A surface rich in lysine, arginine and glutamate poses an awkward chemical problem: its charges are already comfortable in water, and a binder must repay the cost of desolvating them with little hydrophobic area to draw on. Such was this site, built mostly from helices and loops, on the CarD-like/TRCF RNAP-interacting domain-containing protein of Intestinibaculum porci. Every structure and outcome described here was computed, and none was measured.

Target sequence: MLEPGSYIVYKQQVCKVKGIIEKYYHDKDYYYLVPLTNEKLKIMLPVDQVGQTRALMSKDQAYDLVDHIGSIAPLEIHARNMKESYQALFESDDPENLVKIIKTTYMRTQDRIALNKKVTASDETYFEKAENYLFSELSVVLDMDFEEVRDLFRKKATKK

Starting minibinder, 93 residues: QSELDELADDYGIDPSQPYGENEHFGRKLAKKSAQNILSSDISKLSVEQVKLLIGLLKDFLKKSKGYPERMKAFTEAIAVLEKLVEKKEREAQ

Predicted structure:
Amino acid sequence: MLEPGSYIVYKQQVCKVKGIIEKYYHDKDYYYLVPLTNEKLKIMLPVDQVGQTRALMSKDQAYDLVDHIGSIAPLEIHARNMKESYQALFESDDPENLVKIIKTTYMRTQDRIALNKKVTASDETYFEKAENYLFSELSVVLDMDFEEVRDLFRKKATKK
Amino acid sequence: QSELDELADDYGIDPSQPYGENEHFGRKLAKKSAQNILSSDISKLSVEQVKLLIGLLKDFLKKSKGYPERMKAFTEAIAVLEKLVEKKEREAQ
């Protein structure tokens, strides 16, 4: 049973549990979830499907992740279209894989800028998505603003 | 074709472009592809290169039926590039 005001992860998105709406659809109770990345969205999850959610990482897991951001290797990929690779990492529901997406997209973007080429659409989209999802989770767990998390991440990513 | 592949790569575009059925991401990918072309200094491209990009975008447009935001992005980009071809051909006389 999810508590109103708590945070959970649903479909890789950190959501705030706003409450339960009784008999919302087909006489079933639903959780009302709002993703942190888009507060205008409403997600209605049947209460009997709560198993599709997970808890946020622990504070210890978050500190451990932050401490080894610099050692997480980006993907070595030569594909022009990275969409499928990034989506597979994203769907793994593993924060380390979000770090890989962020570092991979950043490295590829810098390489392309050096060649006077435009950033690919998939790299830009997945960089934004991976940052939004990872930093939203870390911001809740570490009690930090999103921008503070981003600054911390970037500092740790450059220490390798 | 190799020439189209190299030109598309400069703009971060995959000519086989899998925009997919997820409209949220497909819309963003289509807009970014069009923006990459239009935000660059396309006046430096040859008429042949601009025509290759028009052909690519027309192929994307055909594959975007049922997705109005994708169609809009490609249609607008095509219109800009077609005007550029007209200008370059006029200047070549």
């Amino acid at each position: 049973m999810l508590e109103p005001g708590s945070y959970i992860v649903y479909k890789q998105q950190v959501c705030k549990v706003k409450g339960i709406i009784e008999k919302y659809y087909h006489d079933k109770d639903y959780y009302y979830l709002v993703p942190l990345t888009n507060e205008k969205l409403k997600i209605m999850l049947p209460v009997d499907q709560v198993g599709q959610t997970r808890a946020l990482m622990s504070k210890d897991q978050a500190y451990d992740l932050v401490d080894h951001i610099g050692s997480i290797a980006p993907l070595e990929i030569h594909a022009r279209n990275m969409k499928e690779s990034y989506q597979a990492l994203f769907e793994s529901d593993d924060p380390e894989n979000l770090v890989k997406i962020i570092k991979t997209t950043y490295m590829r973007t810098q390489d392309r800028i050096a060649l006077n080429k435009k950033v690919t659409a998939s790299d830009e989209t997945y960089f934004e998505k991976a940052e939004n999802y990872l930093f939203s989770e870390l911001s809740v767990v570490l009690d930090m603003d999103f921008e503070e998390v981003r600054d911390l991440f970037r500092k740790k990513a450059t220490k390798k | 074709q190799s020439e189209l592949d190299e030109l598309a790569d400069d703009y971060g575009i995959d000519p086989s472009q899998p925009y997919g059925e997820n409209e949220h991401f497909g819309r963003k990918l289509a807009k970014k592809s069009a923006q990459n072309i239009l935000s660059s200094d396309i006046s430096k491209l040859s008429v042949e290169q601009v025509k290759l990009l028009i052909g690519l975008l027309k192929d994307f447009l055909k594959k975007s039926k049922g997705y109005p935001e994708r169609m809009k992005a490609f249609t607008e980009a095509i219109a800009v590039l077609e005007k550029l071809v007209e200008k370059k051909e006029r200047e070549a006389q």

In the starting model, Asp5 and Asp9 on the binder's first helix paired with the target's Arg80 and with its Arg112 and Lys117, respectively. The binder's second helix presented Phe25, Lys28, Leu29, Lys32, Asn36 and Ser39 to the target stretch from Lys118 to Lys129. A script chose the mutations, and each candidate was compared with the parent sequence, the best design up to that point.

The first candidate, Q17M+K32R, was predicted to bind worse. Binder Gln17, in the loop between those helices, had only grazed target Asn81, whereas Lys32 had rested against target Ala121 and formed a salt bridge with Glu124. Arginine preserved that charge, but the candidate could not be placed reliably, so the contacts did not explain the loss.

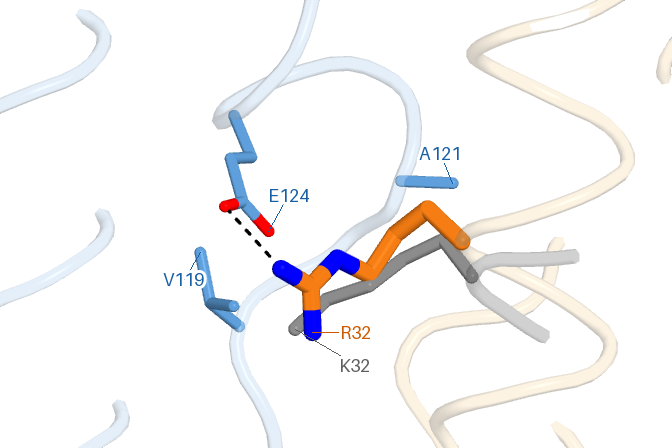
K32R beside target Val119, Ala121 and Glu124, with the old side chain gray, the new one orange and target residues blue. In every panel, a dashed line is a polar contact in that particular model; some don't hold up in repeat predictions, and the text doesn't count them.

D5H+G12D+P15L+F74L came out far behind in the prediction, without a dependable pose. Histidine gave up the charge that binder Asp5 had offered target Arg80, and aspartate added a side chain where Gly12 ran close to target residues 118 to 121. Either could have hurt. The binder's loop residue Pro15 had merely brushed the target, and Phe74, in helix 4, had no consistent contact.

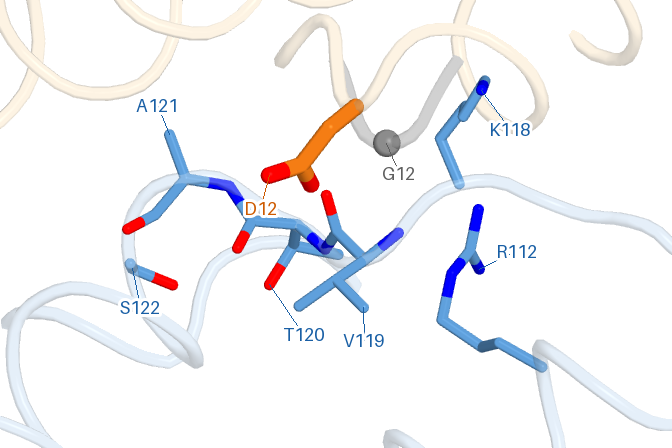
G12D, overlaid on the parent pose, with target Arg112 and Lys118 through Ser122.

D10E+S40I was predicted to be very harmful. Binder Asp10, in helix 1, had shared a backbone hydrogen bond with target Lys118, which the loop residue Ser40 touched lightly. Glutamate could in principle have kept that bond, and with the new placement uncertain, the size of the loss went unexplained.

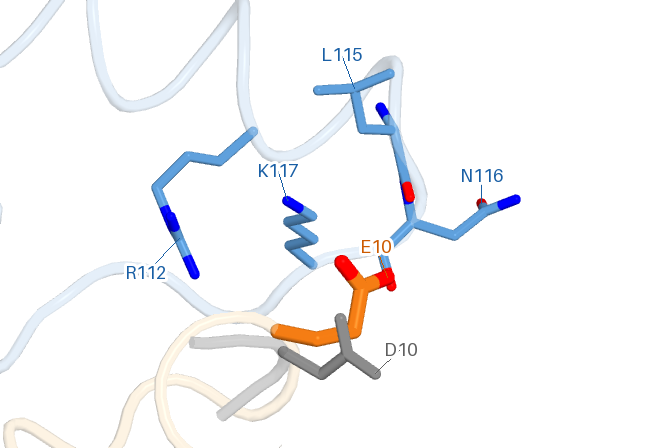
D10E on the parent pose, near target Arg112, Leu115, Asn116 and Lys117.

With Y11E+I13S+F25I+L29R, predicted binding was much worse, and no trustworthy complex emerged. Binder Phe25 had lain against target Thr125 and Lys129, and Leu29 against target Lys83, Ala121 and Ser122. Losing the ring and bringing arginine beside a lysine probably spoiled this nonpolar patch. Binder Tyr11 and Ile13 had little or no target contact, but may have supported the fold.

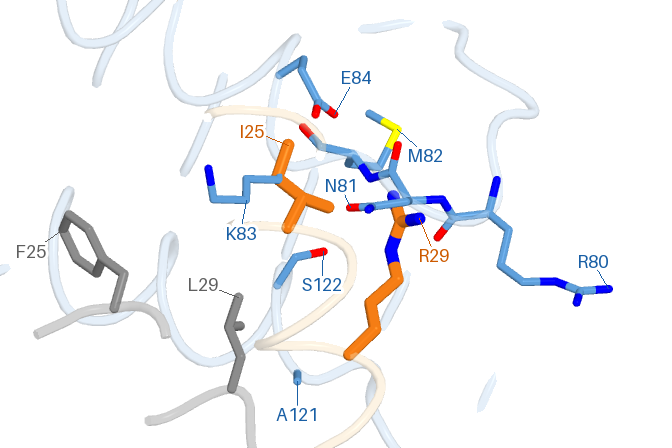
L29R and F25I on the parent pose, with target Arg80 through Glu84, Ala121 and Ser122.

The candidate G12P+P15L+F25I+K32Q fell far behind in the prediction. Its binding mode was unresolved, but glutamine could not have kept binder Lys32's salt bridge to target Glu124. Proline at binder position 12 also restricted the loop backbone and removed an amide hydrogen, while position 25 again lost its ring, leaving several plausible causes.

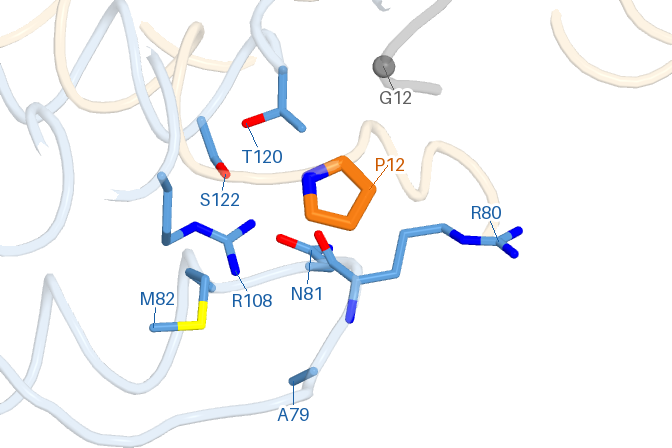
G12P on the parent pose, with target residues including Arg80, Asn81, Thr120 and Ser122.

D10E+F25K was predicted to bind far worse and gave no reliable pose. Lysine replaced the binder's aromatic contact with a positive charge facing target Lys129, which suggested repulsion. D10E had already appeared in another losing candidate, however, and might have shared the blame.

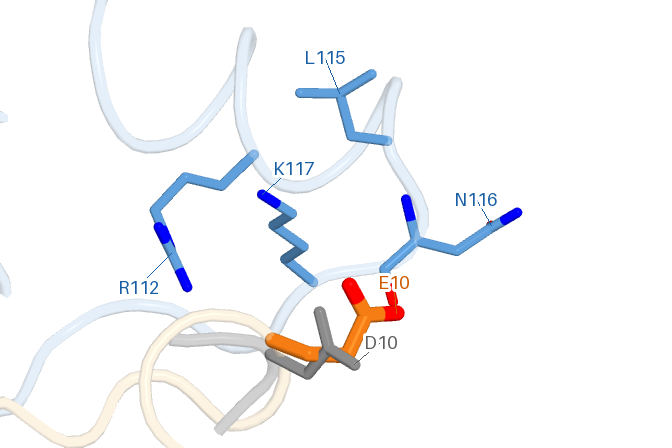
D10E superposed on the parent complex beside target Arg112 and Leu115 through Lys117.

For D9M+D10E+D14N+N36K, the prediction was of considerable harm, with the docking left uncertain. Methionine removed the carboxylate through which binder Asp9 engaged target Arg112 and Lys117, and D14N neutralized a loop residue lying against target Arg80. Binder Asn36, hydrogen bonded to the backbone of target Val119, became a cation beside target Lys118. Together these changes presumably matched the basic surface poorly.

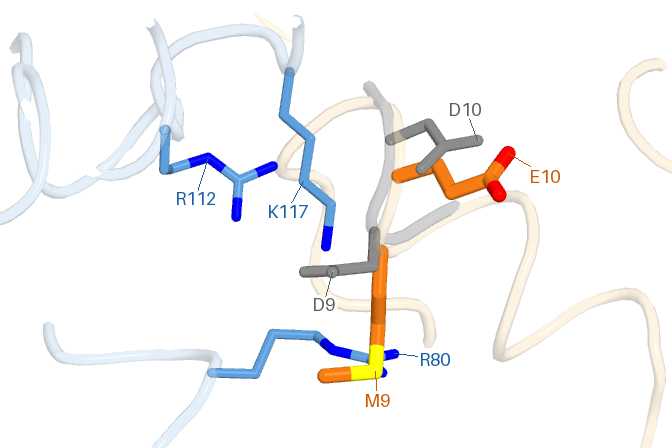
D9M and D10E on the parent pose, with target Arg80, Arg112 and Lys117.

D10K+P15L+L29A+N36K came out far behind the parent sequence in the prediction. No placement was convincing, but both new lysines occupied binder positions that had contacted target Lys118, inviting repulsion. Alanine was also probably too short to fill the space that binder Leu29 had occupied.

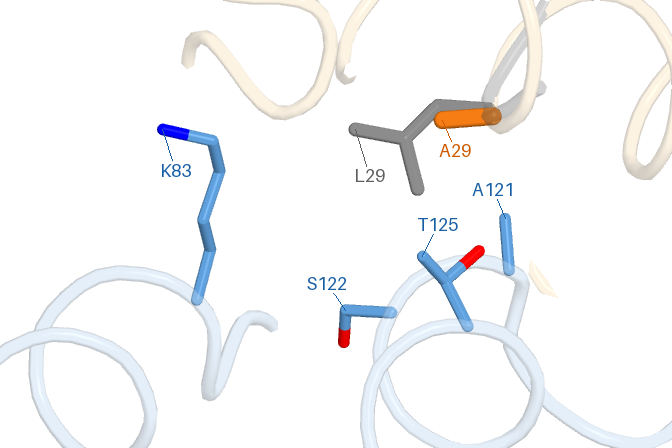
L29A on the parent pose, among target Lys83, Ala121, Ser122 and Thr125.

D10Q+S40T was predicted to bind worse, though by less than D10E+S40I. Both binder positions had neighbored target Lys118. The mutations removed a negative charge near that basic loop and added a branched side chain, but without a settled pose their effects remained conjectural.

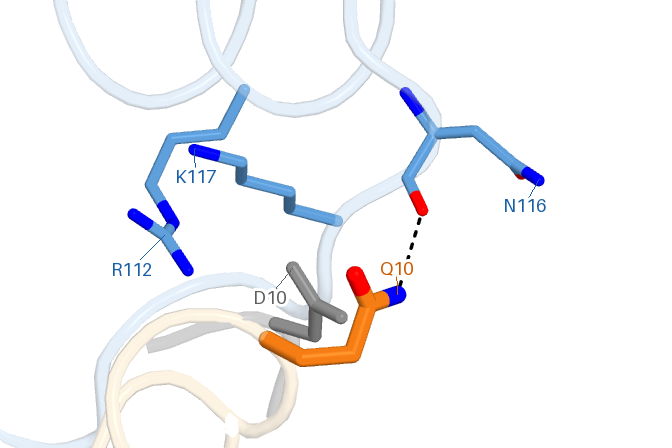
D10Q with target Arg112, Asn116 and Lys117.

The pair L29G+N36D was predicted to be strongly harmful and left the complex poorly defined. Glycine stripped away the binder's contact with target Lys83, Ala121 and Ser122 and probably loosened helix 2. Aspartate resembles asparagine in shape, but lacks the side-chain donor that binder Asn36 likely used to bond with target Val119.

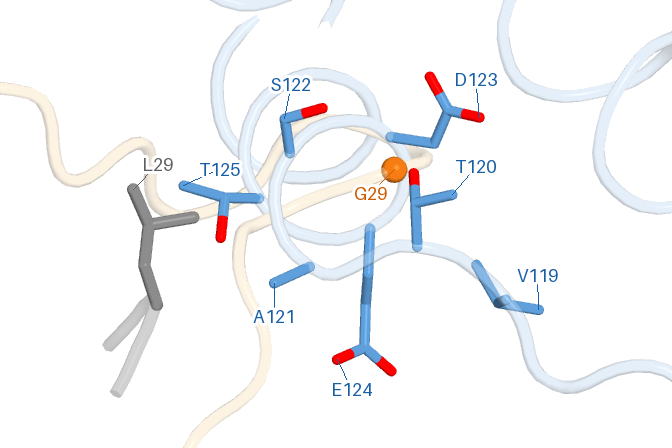
L29G on the parent pose, alongside target Val119 through Thr125.

Y11H+N36L was predicted to bind much worse, again with no credible placement. Binder Tyr11 had only skimmed target Lys118 and Val119. Leucine at binder position 36 might still have leaned on that lysine, but its side chain could not hydrogen bond to the target backbone, a plausible cost.

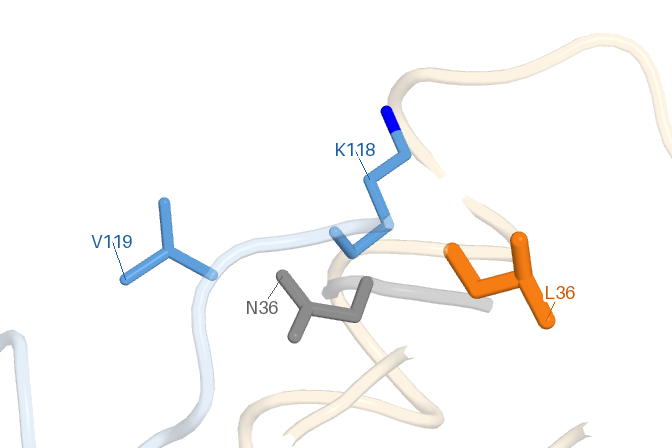
N36L on the parent pose, next to target Lys118 and Val119.

Y19Q+G20D+K32R+I42L came out far ahead in the prediction and became the parent sequence. Where binder Gly20 had made no lasting contact, Asp20 formed a salt bridge from the loop to target Lys129. Binder Arg32 kept the lysine's contacts with target Ala121 and Glu124, and added a salt bridge to Glu128 and a hydrogen bond to Thr125. Its broad guanidinium group suited partners spread over a turn of the target helix. Binder positions 19 and 42 had no persistent contact before or after.

The pose also shifted. Binder Gly12 gained a backbone hydrogen bond with target Ala121, and Phe25 reached target Glu128, while binder Asp10, Asp14 and Leu29 lost their respective contacts with target Lys118, Arg80 and Lys83. The new charge pairs probably contributed, but no mutation was isolated. K32R had lost alongside Q17M, so any benefit from it was either masked there or dependent on context.

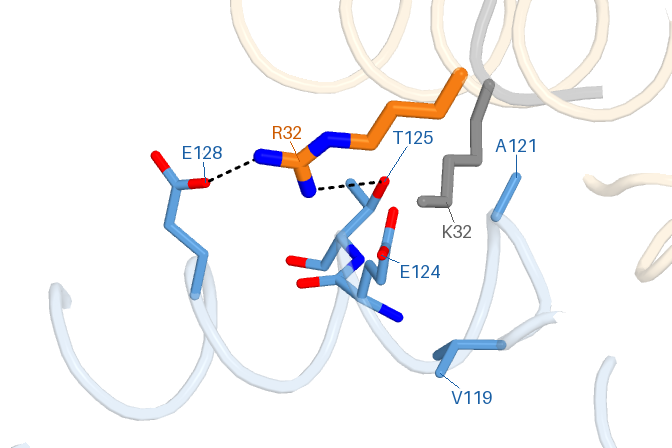
K32R with target Val119, Ala121, Glu124, Thr125 and Glu128.

Against this new parent sequence, Y11Q+D14L+F25L+N36E was predicted to bind far worse, and its pose was indeterminate. Binder Phe25 had spanned target Thr125, Glu128, Lys129 and Tyr133, a surface that leucine would probably cover less well. Glutamate removed the amide donor at binder position 36. The binder's Tyr11 and Asp14 had made only glancing contacts.

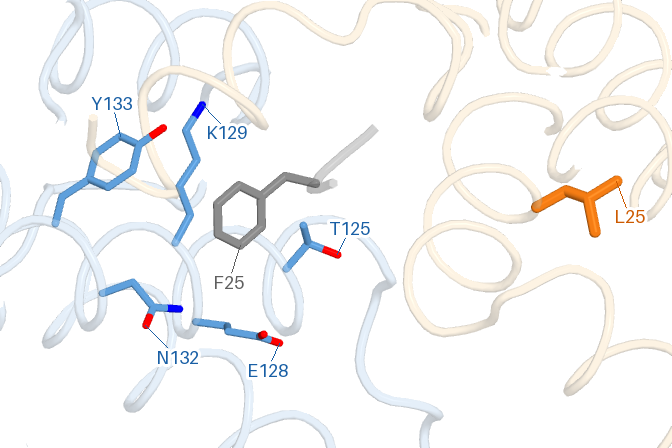
F25L on the parent pose, with target Thr125, Glu128, Lys129, Asn132 and Tyr133.

S33T+R70N was predicted to be helpful, and both mutations were carried forward. Binder Thr33, in helix 2, touched target Ala121 as lightly as serine had, and position 70, in helix 4, made no sustained contact either way. The gains lay elsewhere: binder Asp9 settled against target Arg80, while Asp14 met target Asn81 and hydrogen bonded to the backbone of Met82. A subtle adjustment of the binder's fold was possible, but the mutated residues' own contacts did not explain the improvement.

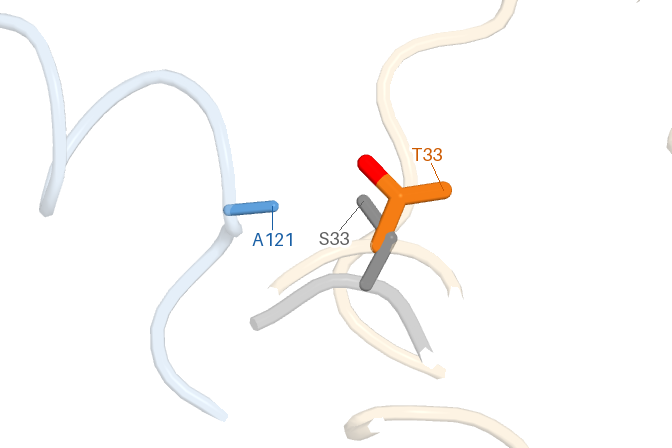
S33T beside target Ala121.

The prediction put Y11H+D14L+Q19K+S40H far behind, with no secure pose. In the parent sequence, binder Asp14 hydrogen bonded to the backbone of target Met82 and Lys83, which a leucine side chain could not do. Binder Gln19 bonded to target Lys83 through its backbone, so lysine might have kept that bond while introducing repulsion. Both histidines replaced residues on the fringe of target Lys118.

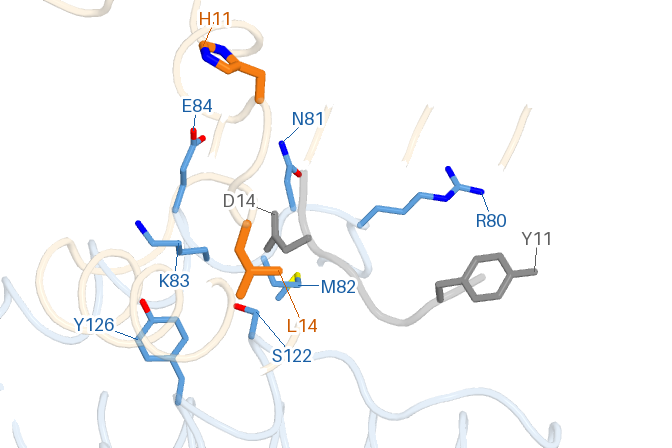
D14L and Y11H on the parent pose, with target Arg80 through Glu84, Ser122 and Tyr126.

G12Y+N22T was predicted to be severely harmful, and the binder could not be positioned with any assurance. Its Gly12 had approached closely enough to bond backbone to backbone with target Ala121, probably leaving little room for tyrosine. Further along the loop, Asn22 had hydrogen bonded to target Gln13 and Tyr133, which the shorter threonine might not have reached.

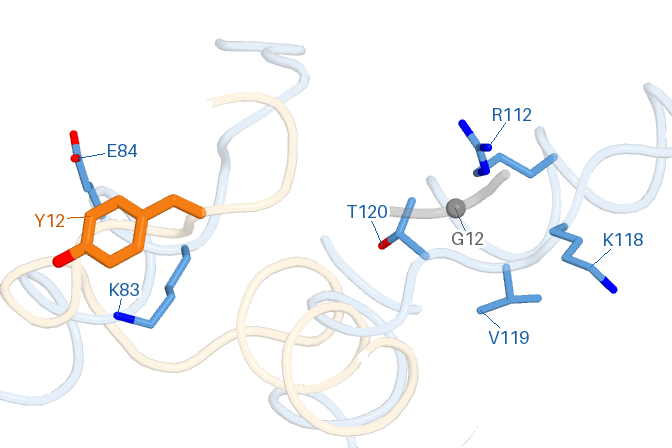
G12Y on the parent pose, with target Lys83, Glu84, Arg112 and Lys118 through Thr120.

The candidate F25E+L29A was predicted to bind far worse. Binder Glu25 made a salt bridge with target Lys129 in place of the ring's broad contact. Ala29 scarcely reached target Ala121, whereas leucine had nestled among Lys83, Ala121, Ser122, Thr125 and Tyr126. The binder shifted, losing its Gly12 bond and its Asp14 contacts with target Asn81 and Met82. Although its Asp10 regained target Lys118, Glu21 paired with target Lys83 and Arg32 met target Val119, these gains apparently could not replace what was lost.

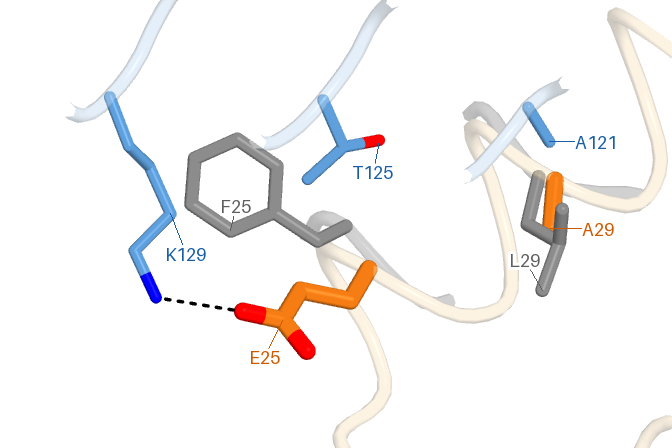
F25E and L29A with target Ala121, Thr125 and Lys129, the parent binder laid onto the new pose.

E21K+L29V came out far behind in the prediction and lacked a well-defined pose. Glu21, in the binder's loop, had sat near target Glu91, so reversing its charge might have relieved a repulsion. Valine, however, is shorter than leucine and less suited to a helix, and poorer packing at binder position 29 may have outweighed any relief. The lysine could also have been harmful itself.

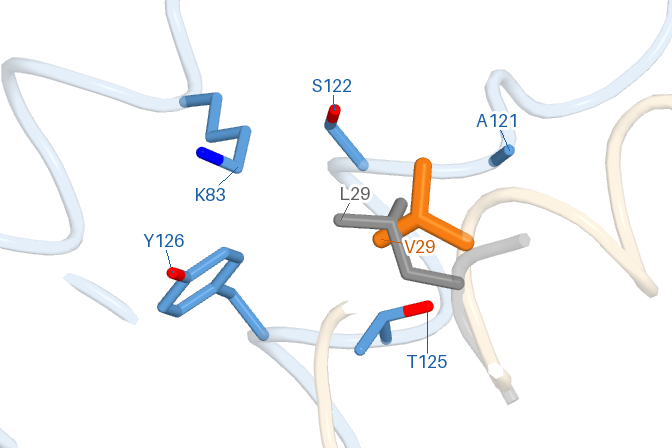
L29V among target Lys83, Ala121, Ser122, Thr125 and Tyr126.

The best design overall carried Y19Q+G20D+K32R+S33T+I42L+R70N. It was predicted to bind far better than the start, with a confidently modelled interface.

Final sequence: QSELDELADDYGIDPSQPQDENEHFGRKLAKRTAQNILSSDLSKLSVEQVKLLIGLLKDFLKKSKGYPENMKAFTEAIAVLEKLVEKKEREAQ

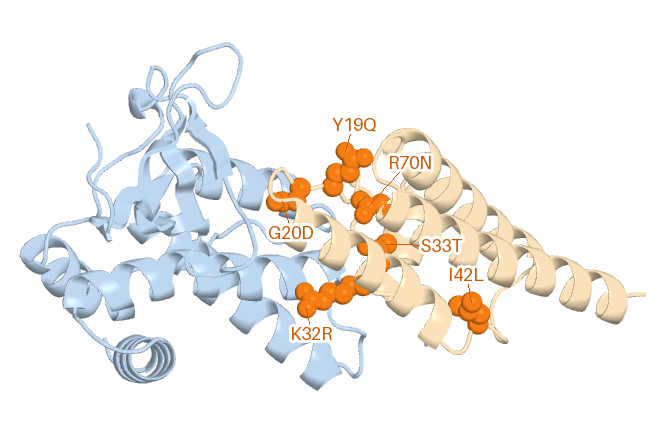
The whole final complex, with the target pale blue, the binder pale orange and side chains that differ from the start as orange spheres.

The predictions favored a binder with a small nonpolar center on helix 2: an aromatic ring at position 25 and a full-length leucine at 29, lying against the target helix around Thr125. Around this center they favored complementary charges, with binder Asp9 facing target Arg112 and Lys117, Asp20 facing target Lys129, Lys28 facing target Glu128, and Arg32 bridging target Glu124 and Glu128. The preferred design also held the target's backbone through a compact Gly12, an acceptor at Asp14 and an amide at Asn36, while its Asn22 and Ser39 bonded to target side chains.

The predictions disfavored candidates that shrank or charged the nonpolar center, added bulk at binder position 12, replaced Asp10, Asp14 or Asn36, or brought lysines toward the target's basic loops. Because mutations always came in groups, these preferences remained inferences, best supported where different substitutions pointed the same way, as at binder positions 25, 29 and 36.